Side-chain variation in a nanobody against a DUF7832 protein

The target is a DUF7832 domain-containing protein from the bacterial family Neisseriaceae, and the sequence used here may be one domain of it. Its binding site combines helices bearing nonpolar and charged side chains with loops rich in acidic and aromatic residues.

Target sequence: MYDNIRFHLDEEYPEGLPSENAATHIGMYWIWAAQTGLANPVWQTAPESAEDFANMLKGRTSGRRFLLKHMDGALTPDDFTEQGRQFTSYYYDDEEDGYGAFLEDYVRTLDTPSLGGFYHVPNTPETYKRLKPVFQAAFEQWKNNLESPVGEQP

Starting nanobody sequence: DVQLVESGGGLVQAGGSLRLSCAASGFTLSDYANYWGRQAPGKGREWVSGISKKRGDTYYASSVKGRFTISRDNAKNTLYLQMNNLKPEDTALYYCATLQGSTKRPGPVTIYWGQGTQVTVSS

Backbone model:
């Protein structure tokens, strides 16, 4: 498991914030991964999720909405392709402490302290527009660092 | 018992240099991402520089890139910011922070801040 909304929703979660705010960062990563071809193809073909997945890919609905409706608020290895698992384990998850560089990039890019905290990020297309190039740059750097650029790119 | 204490601030002329220190106690700095941030009078906080826990990668705001250098001394549990070629617009309260969180255990993502050290750059 890479992340779960339930881990964030404890007594220390900011009072007065909607529960879904605990999943905004998870949803921002998810929609980027899906748009980048890292999501398990089952989300496109399963009848209960296929239409919602297509709408998310087109930017008509948020990654957070999909995550909460279809994924039980969690990111797991089975949600990804093999390449998606490898990158997500590297970037999003650190086996010892979790989050890897993803957490740092999220906080720095959005300047979450100026918004009032990590969970105060608005779930908007504008937020995603700021994050998308950062996630993409991390992905490209990771691919280039897998030894030979020829050996790791199609 | 997490504590971050900044020092090394002061008054310096434009073009000068300062070295900021951030001593950590109650936890090991290298287990977490660490940052320097600043807040100028009448403005919001901004990130200045960071160092990652996993790879030790360094990051800089465009306004300070090439002039500032972040480093970490694990034996002293201390974060540093070497600031060269200082400009009046670098005048601010400088503070260090650690970013803590876990995807594997209950508990929110938390930023722990120091109290800050004032840097004033005269023109």
């Amino acid at each position: 498991m890479y992340d779960n909304i339930r881990f964030h929703l404890d007594e220390e979660y900011p009072e007065g914030l909607p529960s879904e705010n605990a999943a905004t960062h998870i949803g921002m990563y998810w929609i980027w991964a899906a748009q980048t071809g890292l999501a398990n193809p089952v989300w496109q073909t399963a009848p209960e999720s296929a239409e919602d997945f297509a709408n998310m890919l087109k930017g008509r609905t948020s990654g957070r909405r999909f995550l909460l409706k279809h994924m039980d608020g969690a990111l797991t290895p089975d949600d990804f392709t093999e390449q998606g698992r490898q990158f997500t384990s590297y970037y999003y998850d650190d086996e010892e402490d979790g989050y890897g560089a993803f957490l740092e990039d999220y906080v720095r890019t959005l300047d979450t302290p100026s918004l009032g905290g990590f969970y105060h990020v608005p779930n908007t297309p504008e937020t995603y527009k700021r994050l998308k190039p950062v996630f993409q740059a991390a992905f490209e750097q990771w691919k280039n660092n897998l030894e030979s650029p020829v050996g790791e790119q199609p | 018992d997490v504590q971050l204490v900044e020092s090394g601030g002061g008054l310096v002329q434009a073009g000068g240099s300062l070295r900021l220190s951030c001593a950590a106690s109650g936890f090991t700095l290298s287990d977490y991402a660490n940052y320097w941030g600043r807040q100028a009078p009448g403005k919001g906080r901004e990130w200045v520089s960071g160092i990652s826990k996993k790879r030790g990668d360094t990051y800089y705001a465009s306004s300070v890139k090439g002039r500032f250098t972040i480093s970490r001394d694990n034996a002293k549990n201390t974060l540093y910011l070497q600031m060269n070629n200082l400009k009046p617009e670098d005048t601010a309260l400088y503070y260090c922070a650690t970013l803590q969180g876990s995807t594997k255990r209950p508990g929110p993502v938390t930023i722990y801040w120091g109290q800050g050290t004032q840097v004033t750059v005269s023109s």

All structures and effects on binding described here are computed predictions, not laboratory measurements. Residues are numbered sequentially along each chain, without an antibody numbering scheme. Every mutation is in the binder, and each trial is compared with the parent sequence, meaning the best design up to that point.

In the first trial, introduce Tyr59→Trp/Ser102→Ile and predicted binding declines. In the parent, Tyr59 of CDR2 rests against target Arg108, while Ser102 of CDR3 has no steady partner. Both replacements add nonpolar bulk, but the variant cannot be placed reliably on the target, so neither can be singled out. The starting sequence remains the parent.

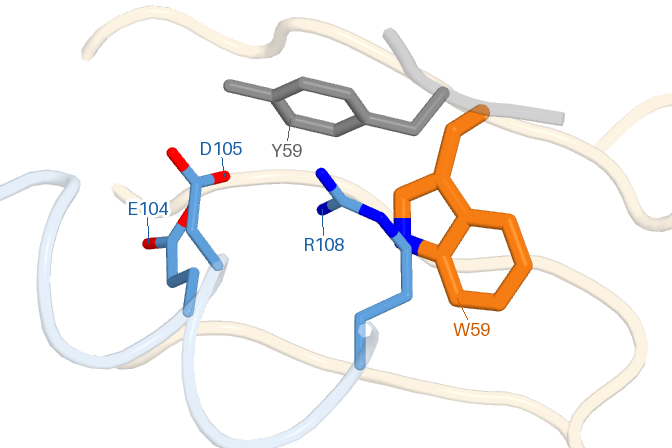
Tyr59→Trp near target Glu104, Asp105 and Arg108, with the old side chain gray, the new one orange and target residues blue. Each close-up shows one of several predicted models, with close polar atoms joined by dashes; only those that persist from model to model count as bonds in the text.

Tyr35→Asn/Lys54→Met, compared with the parent sequence, is predicted to reduce affinity. Tyr35 of CDR1 lies against target Glu104, and Lys54 of CDR2 only grazes target Tyr90. The pair removes an aromatic ring and a positive charge beside an acidic surface. Either loss could matter, but the new contacts are uncertain. Both mutations are dropped.

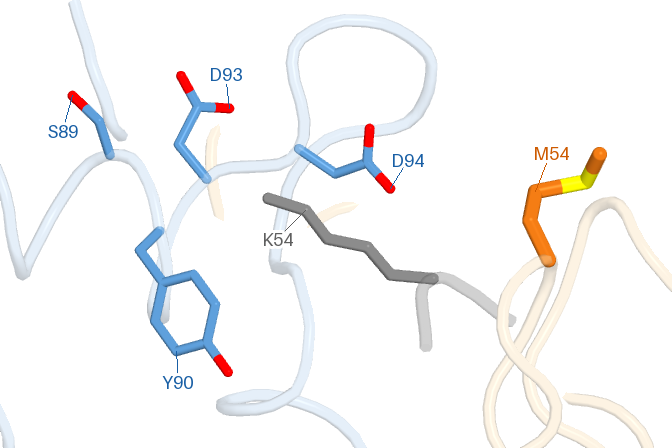
Lys54→Met, overlaid on the parent's pose, with target Tyr90, Asp93 and Asp94.

With Leu99→Ile/Gly107→Arg, both in CDR3, modelled binding suffers. Leu99 covers target Leu103 and Val107 on a helix, while the backbone of Gly107 hydrogen-bonds to target Asp10 and to the backbone of target Phe7. Glycine may permit a close approach that arginine obstructs, and isoleucine branches differently from leucine. No dependable structure emerges to separate these explanations, and the parent stands.

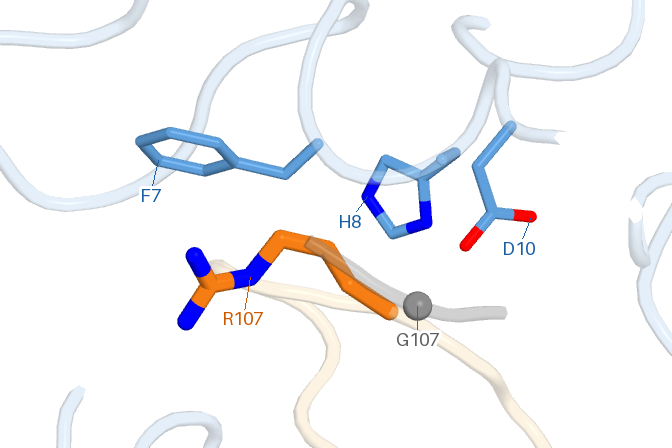
Gly107→Arg, overlaid on the parent's pose, with target Phe7, His8 and Asp10.

The next trial, Pro108→Ala, is a predicted regression from the parent sequence. This CDR3 proline sits against target Glu12 and Tyr119. Where the alanine would settle is unclear, but its lone methyl group offers less packing surface, a plausible cause of the decline. Proline stays.

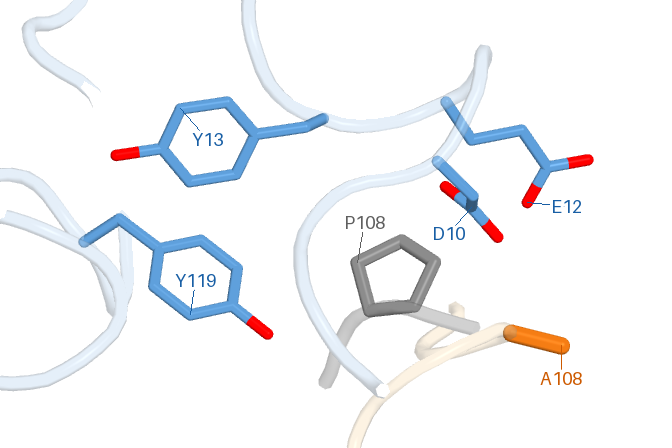
Pro108→Ala, overlaid on the parent's pose, with target Asp10, Glu12, Tyr13 and Tyr119.

Introduce Thr103→Val/Pro108→Arg and the result is weaker predicted binding. Thr103 of CDR3 hydrogen-bonds to the backbone of target Tyr2 and touches target Asp3 and Tyr92. Valine has a similar shape but no hydroxyl, while arginine brings a long, charged chain to the position facing target Glu12 and Tyr119. Either could be responsible, and the variant, which finds no well-defined placement, is discarded.

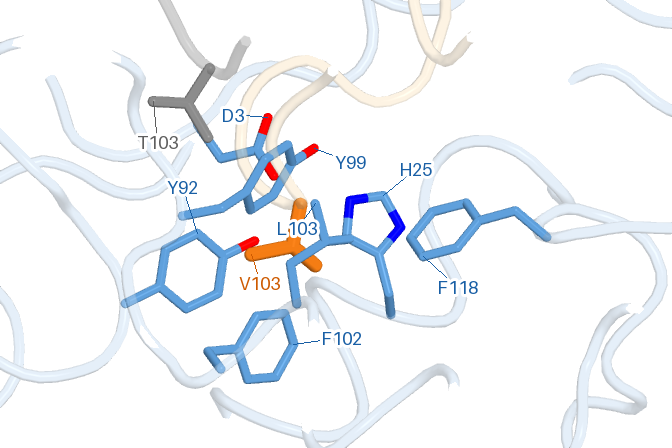
Thr103→Val, overlaid on the parent's pose, with target Asp3, Tyr92 and Leu103.

Val109→Ile, compared with the parent sequence, is predicted to enhance affinity. This CDR3 valine contacts target Phe118, and its backbone hydrogen-bonds to target Tyr119. Isoleucine keeps these interactions and also reaches target His8 and Leu103, suggesting that its extra carbon fills spare room. Elsewhere, binder Lys54 gains hydrogen bonds to the backbone of target Glu95 and Glu96, and binder Ser102 bonds to Glu95, while binder Arg55 loses its bond to target Tyr90. Ile109 is carried forward.

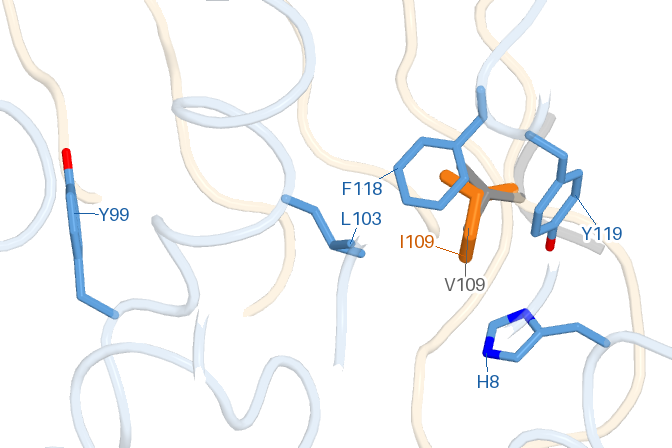
Val109→Ile with target His8, Leu103, Phe118 and Tyr119.

In the case of Lys104→Ser/Ile109→Val, predicted binding suffers. Lys104 of CDR3 forms a salt bridge with target Asp93 and lies along target Glu95, whereas the short, neutral serine merely brushes this acidic loop and the target's amino-terminal region. Valine gives up the contact with target His8. Since valine is already the less favored residue at 109, the separate cost of losing the salt bridge is unknown. Neither mutation is kept.

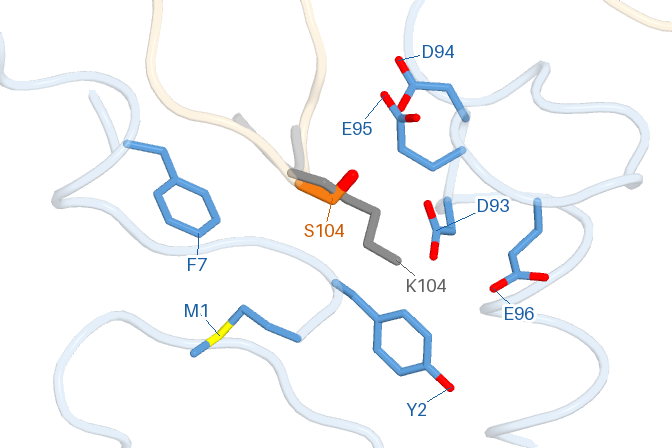
Lys104→Ser with target Tyr2, Asp93, Asp94 and Glu95.

For Ser102→His/Gly107→Arg, the prediction is a large regression from the parent sequence. Ser102 now hydrogen-bonds to target Asp94 and Glu95, and Gly107 still pairs with the backbone of target Phe7. Larger residues may crowd either spot, although the variant's geometry is unresolved. Arg107 has again appeared in a losing pair, but has not been tested alone. The parent is unchanged.

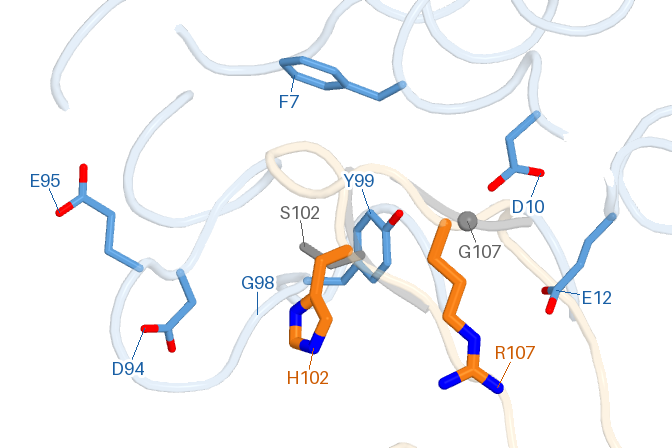
Ser102→His/Gly107→Arg with target Phe7, Asp10, Asp94 and Glu95.

Introduce Arg55→Tyr/Ile109→Trp and predicted binding falls sharply. Arg55 of CDR2 touches Pro154 at the target's carboxyl end, and Ile109 nestles among target His8, Leu103 and Phe118. A space that suits isoleucine may be too small for an indole ring, but there is no trustworthy model of the complex, and losing the arginine may contribute. The pair is set aside.

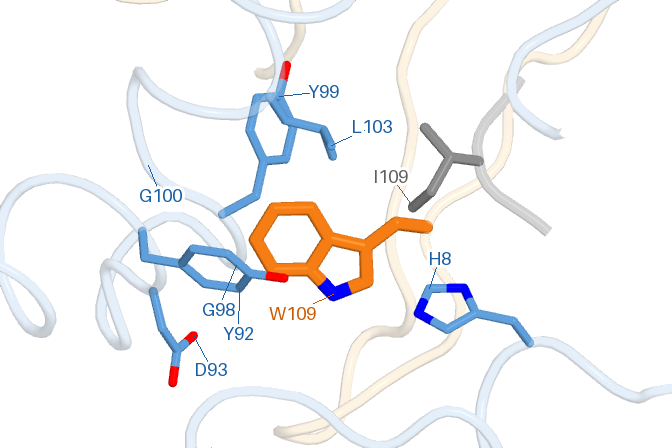
Ile109→Trp with target His8, Tyr92, Tyr99 and Leu103.

Tyr35→Arg, compared with the parent sequence, is predicted to reduce affinity greatly. Tyr35 now makes only glancing contact with target Glu104, and the variant has no settled position on the target, so the contacts do not explain the loss. The ring may support the binder's own loops, which would also fit the earlier trial containing Asn35. Tyrosine is retained.

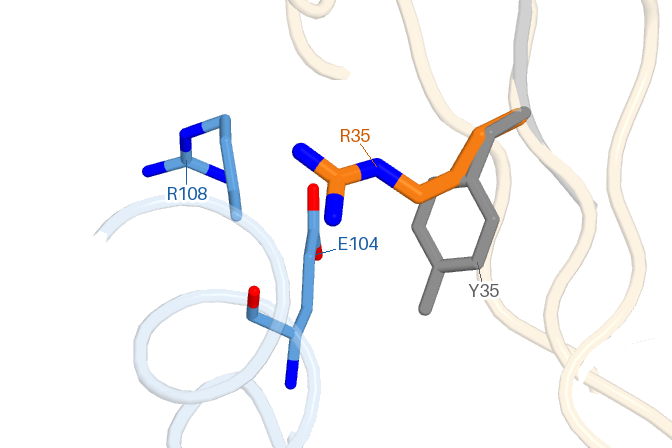
Tyr35→Arg, overlaid on the parent's pose, with target Glu104 and Arg108.

With Arg105→Gly/Ile109→Val, computed binding weakens. Arg105 of CDR3 forms a salt bridge with target Glu95, while glycine only skims target Phe7, and valine again falls short of target His8. Binder Lys104 gains contact with target Tyr2, but the hydrogen bonds that binder Lys54 and Ser102 acquired with Ile109 disappear. The return to valine could account for the decline by itself, and the parent stands.

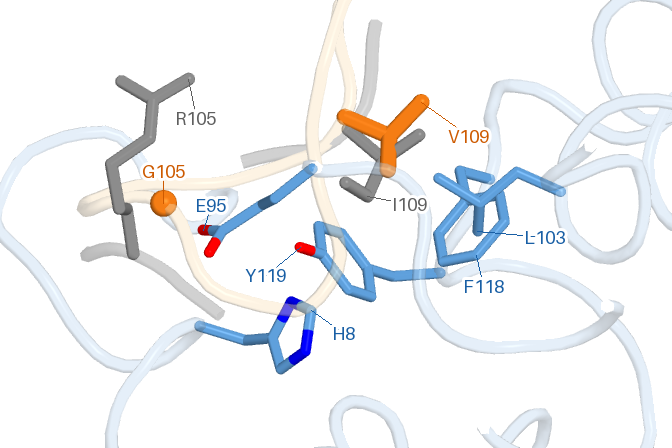
Arg105→Gly/Ile109→Val with target His8, Glu95, Leu103 and Phe118.

The trial of Ser102→Lys/Ile109→Val gives a large predicted regression. Lysine might seem suited to target Asp94 and Glu95, but its long chain may be unable to reproduce serine's close hydrogen bonds to them. The drop exceeds those of the other pairs containing Val109, which casts suspicion on lysine without isolating it. The new contacts cannot be established, and the pair is dropped.

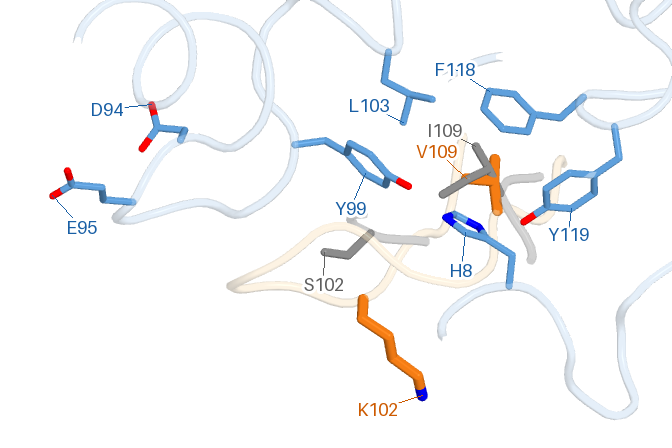
Ser102→Lys/Ile109→Val with target His8, Asp94, Glu95 and Phe118.

Introduce Pro108→Leu/Ile111→Val and predicted binding improves. Leucine keeps proline's contacts with target Glu12 and Tyr119 and extends to target Asp10 and Tyr13. A preference for a sizeable nonpolar side chain here would also fit the alanine and arginine results. Further along CDR3, Val111 meets target Pro113, where isoleucine met target Val107. Binder Lys53 gains contact with target Asp94, and binder Lys54 loses its bond to target Glu96. The credit cannot be divided, and both mutations enter the parent sequence.

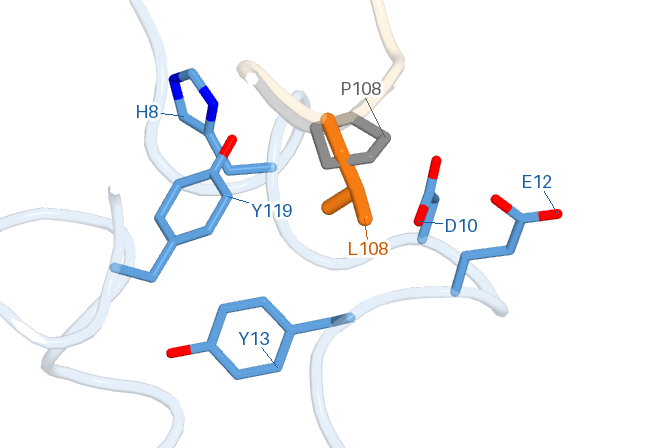
Pro108→Leu with target Asp10, Glu12, Tyr13 and Tyr119.

Ser52→Gln/Leu99→Asp, compared with this new parent, is expected to reduce affinity severely. Ser52 of CDR2 scarcely reaches target Glu104, while Leu99 lies across target Leu103, Glu104 and Val107. Aspartate would put a negative charge against nonpolar groups and beside another acid, which is usually costly. Glutamine may also interfere, and no reliable arrangement is found. Neither is kept.

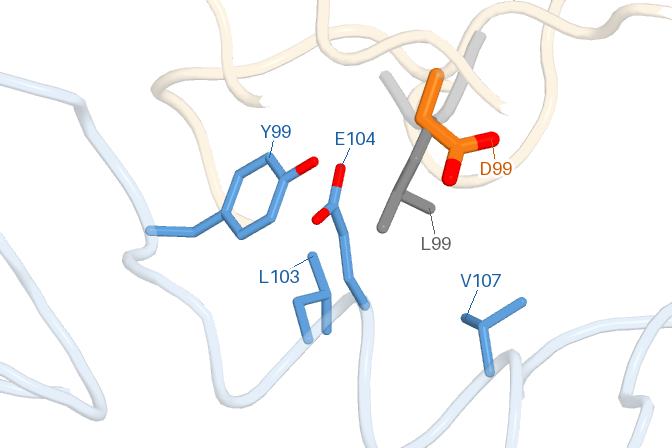
Leu99→Asp with target Tyr99, Leu103, Glu104 and Val107.

As for Arg55→Phe/Ser102→Leu, modelled binding suffers greatly. Arg55 now leans on target Tyr99, and Ser102 bonds to target Asp94 and Glu95. Neither new side chain can form hydrogen bonds, so the acidic loop may be left short of polar partners. The variant's placement is too uncertain to apportion the loss, and the parent is retained.

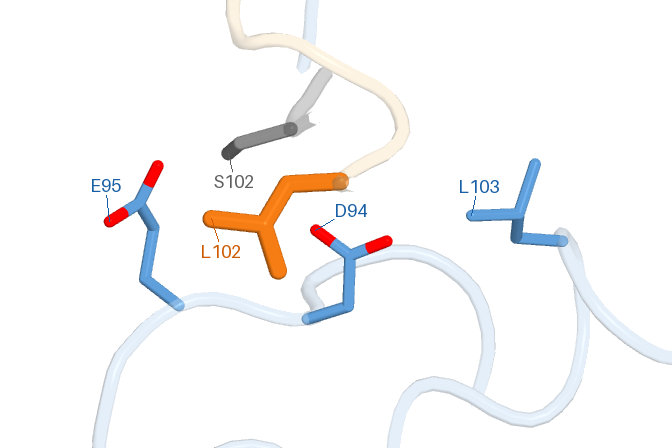
Ser102→Leu with target Asp94, Glu95 and Leu103.

Next comes Thr103→Gly/Val111→Phe, a large predicted regression from the parent sequence. Thr103 hydrogen-bonds to the backbone of target Tyr2, uses its own backbone to bond to target Asp94, and fits against target Asp3, Tyr92 and Leu103. Glycine removes that side chain and may loosen the loop, while phenylalanine may be too bulky beside target Pro113. No clear bound structure distinguishes these possibilities, and both mutations are discarded.

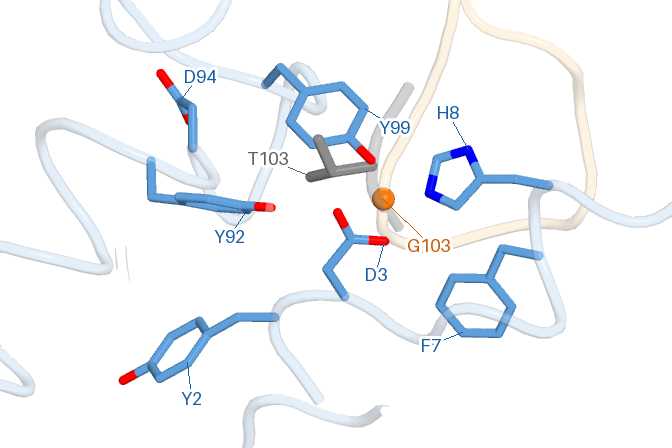
Thr103→Gly with target Tyr2, Asp3, Tyr92 and Asp94.

Introduce Ser52→Asn/Arg105→Ser and the result is stronger predicted binding. Where Ser52 hardly met target Glu104, asparagine hydrogen-bonds to it and rests against both it and target Tyr99. Ser105 gives up the salt bridge to target Glu95 and only lightly contacts that residue and target Phe7. Binder Lys54 now lies against Glu95, while binder Lys53 loses its packing against target Asp94. The asparagine's contacts may outweigh the lost salt bridge, though neither mutation is tested alone. Both are carried forward.

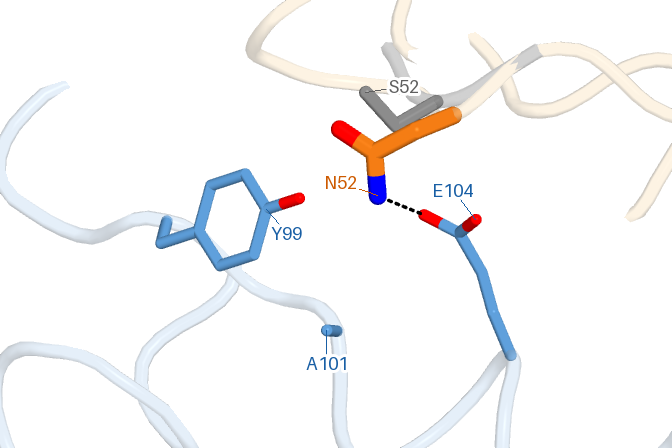
Ser52→Asn with target Tyr99, Ala101 and Glu104.

The best design of the series therefore carries Ser52→Asn/Arg105→Ser/Pro108→Leu/Val109→Ile/Ile111→Val. It is predicted to bind far better than the starting nanobody, and its interface is modelled with moderate confidence.

Final sequence: DVQLVESGGGLVQAGGSLRLSCAASGFTLSDYANYWGRQAPGKGREWVSGINKKRGDTYYASSVKGRFTISRDNAKNTLYLQMNNLKPEDTALYYCATLQGSTKSPGLITVYWGQGTQVTVSS

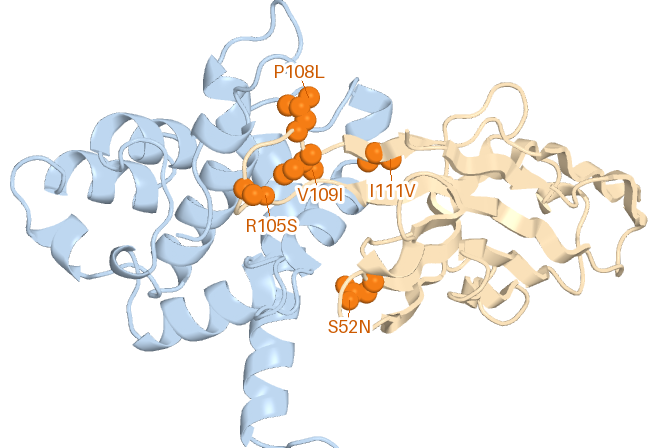
The whole final complex, with the target pale blue, the binder pale orange and side chains that differ from the start as orange spheres.

The predictions favor a binder whose CDR3 presents medium-sized aliphatic side chains. The clearest case is Ile109, against target His8, Leu103 and Phe118. Leu99 covers the helix at target Leu103 and Val107, and Leu108 and Val111, favored as a pair, meet target Tyr13, Tyr119 and Pro113. The binder's framework residues Trp47 and Trp113, never varied, add packing around Pro113.

At the target's acidic residues, the predictions favor well-placed polar groups: binder Ser102, Thr103 and Lys104 along the loop from Asp93 to Glu95, and binder Asn52, introduced with Ser105, at Glu104. They also favor keeping the binder's Tyr35, and its Gly107 where the backbones pair. Arginine at binder position 35 and alanine at 108 are each disfavored alone. Paired mutations warn, less decisively, against larger residues at 102 or 107, aromatic bulk at 109 or 111, an acid at 99 and loss of the hydroxyl at 103. Although the site is acidic, every variant that adds a lysine or arginine is predicted to bind less well, so fit appears to matter more than extra positive charge.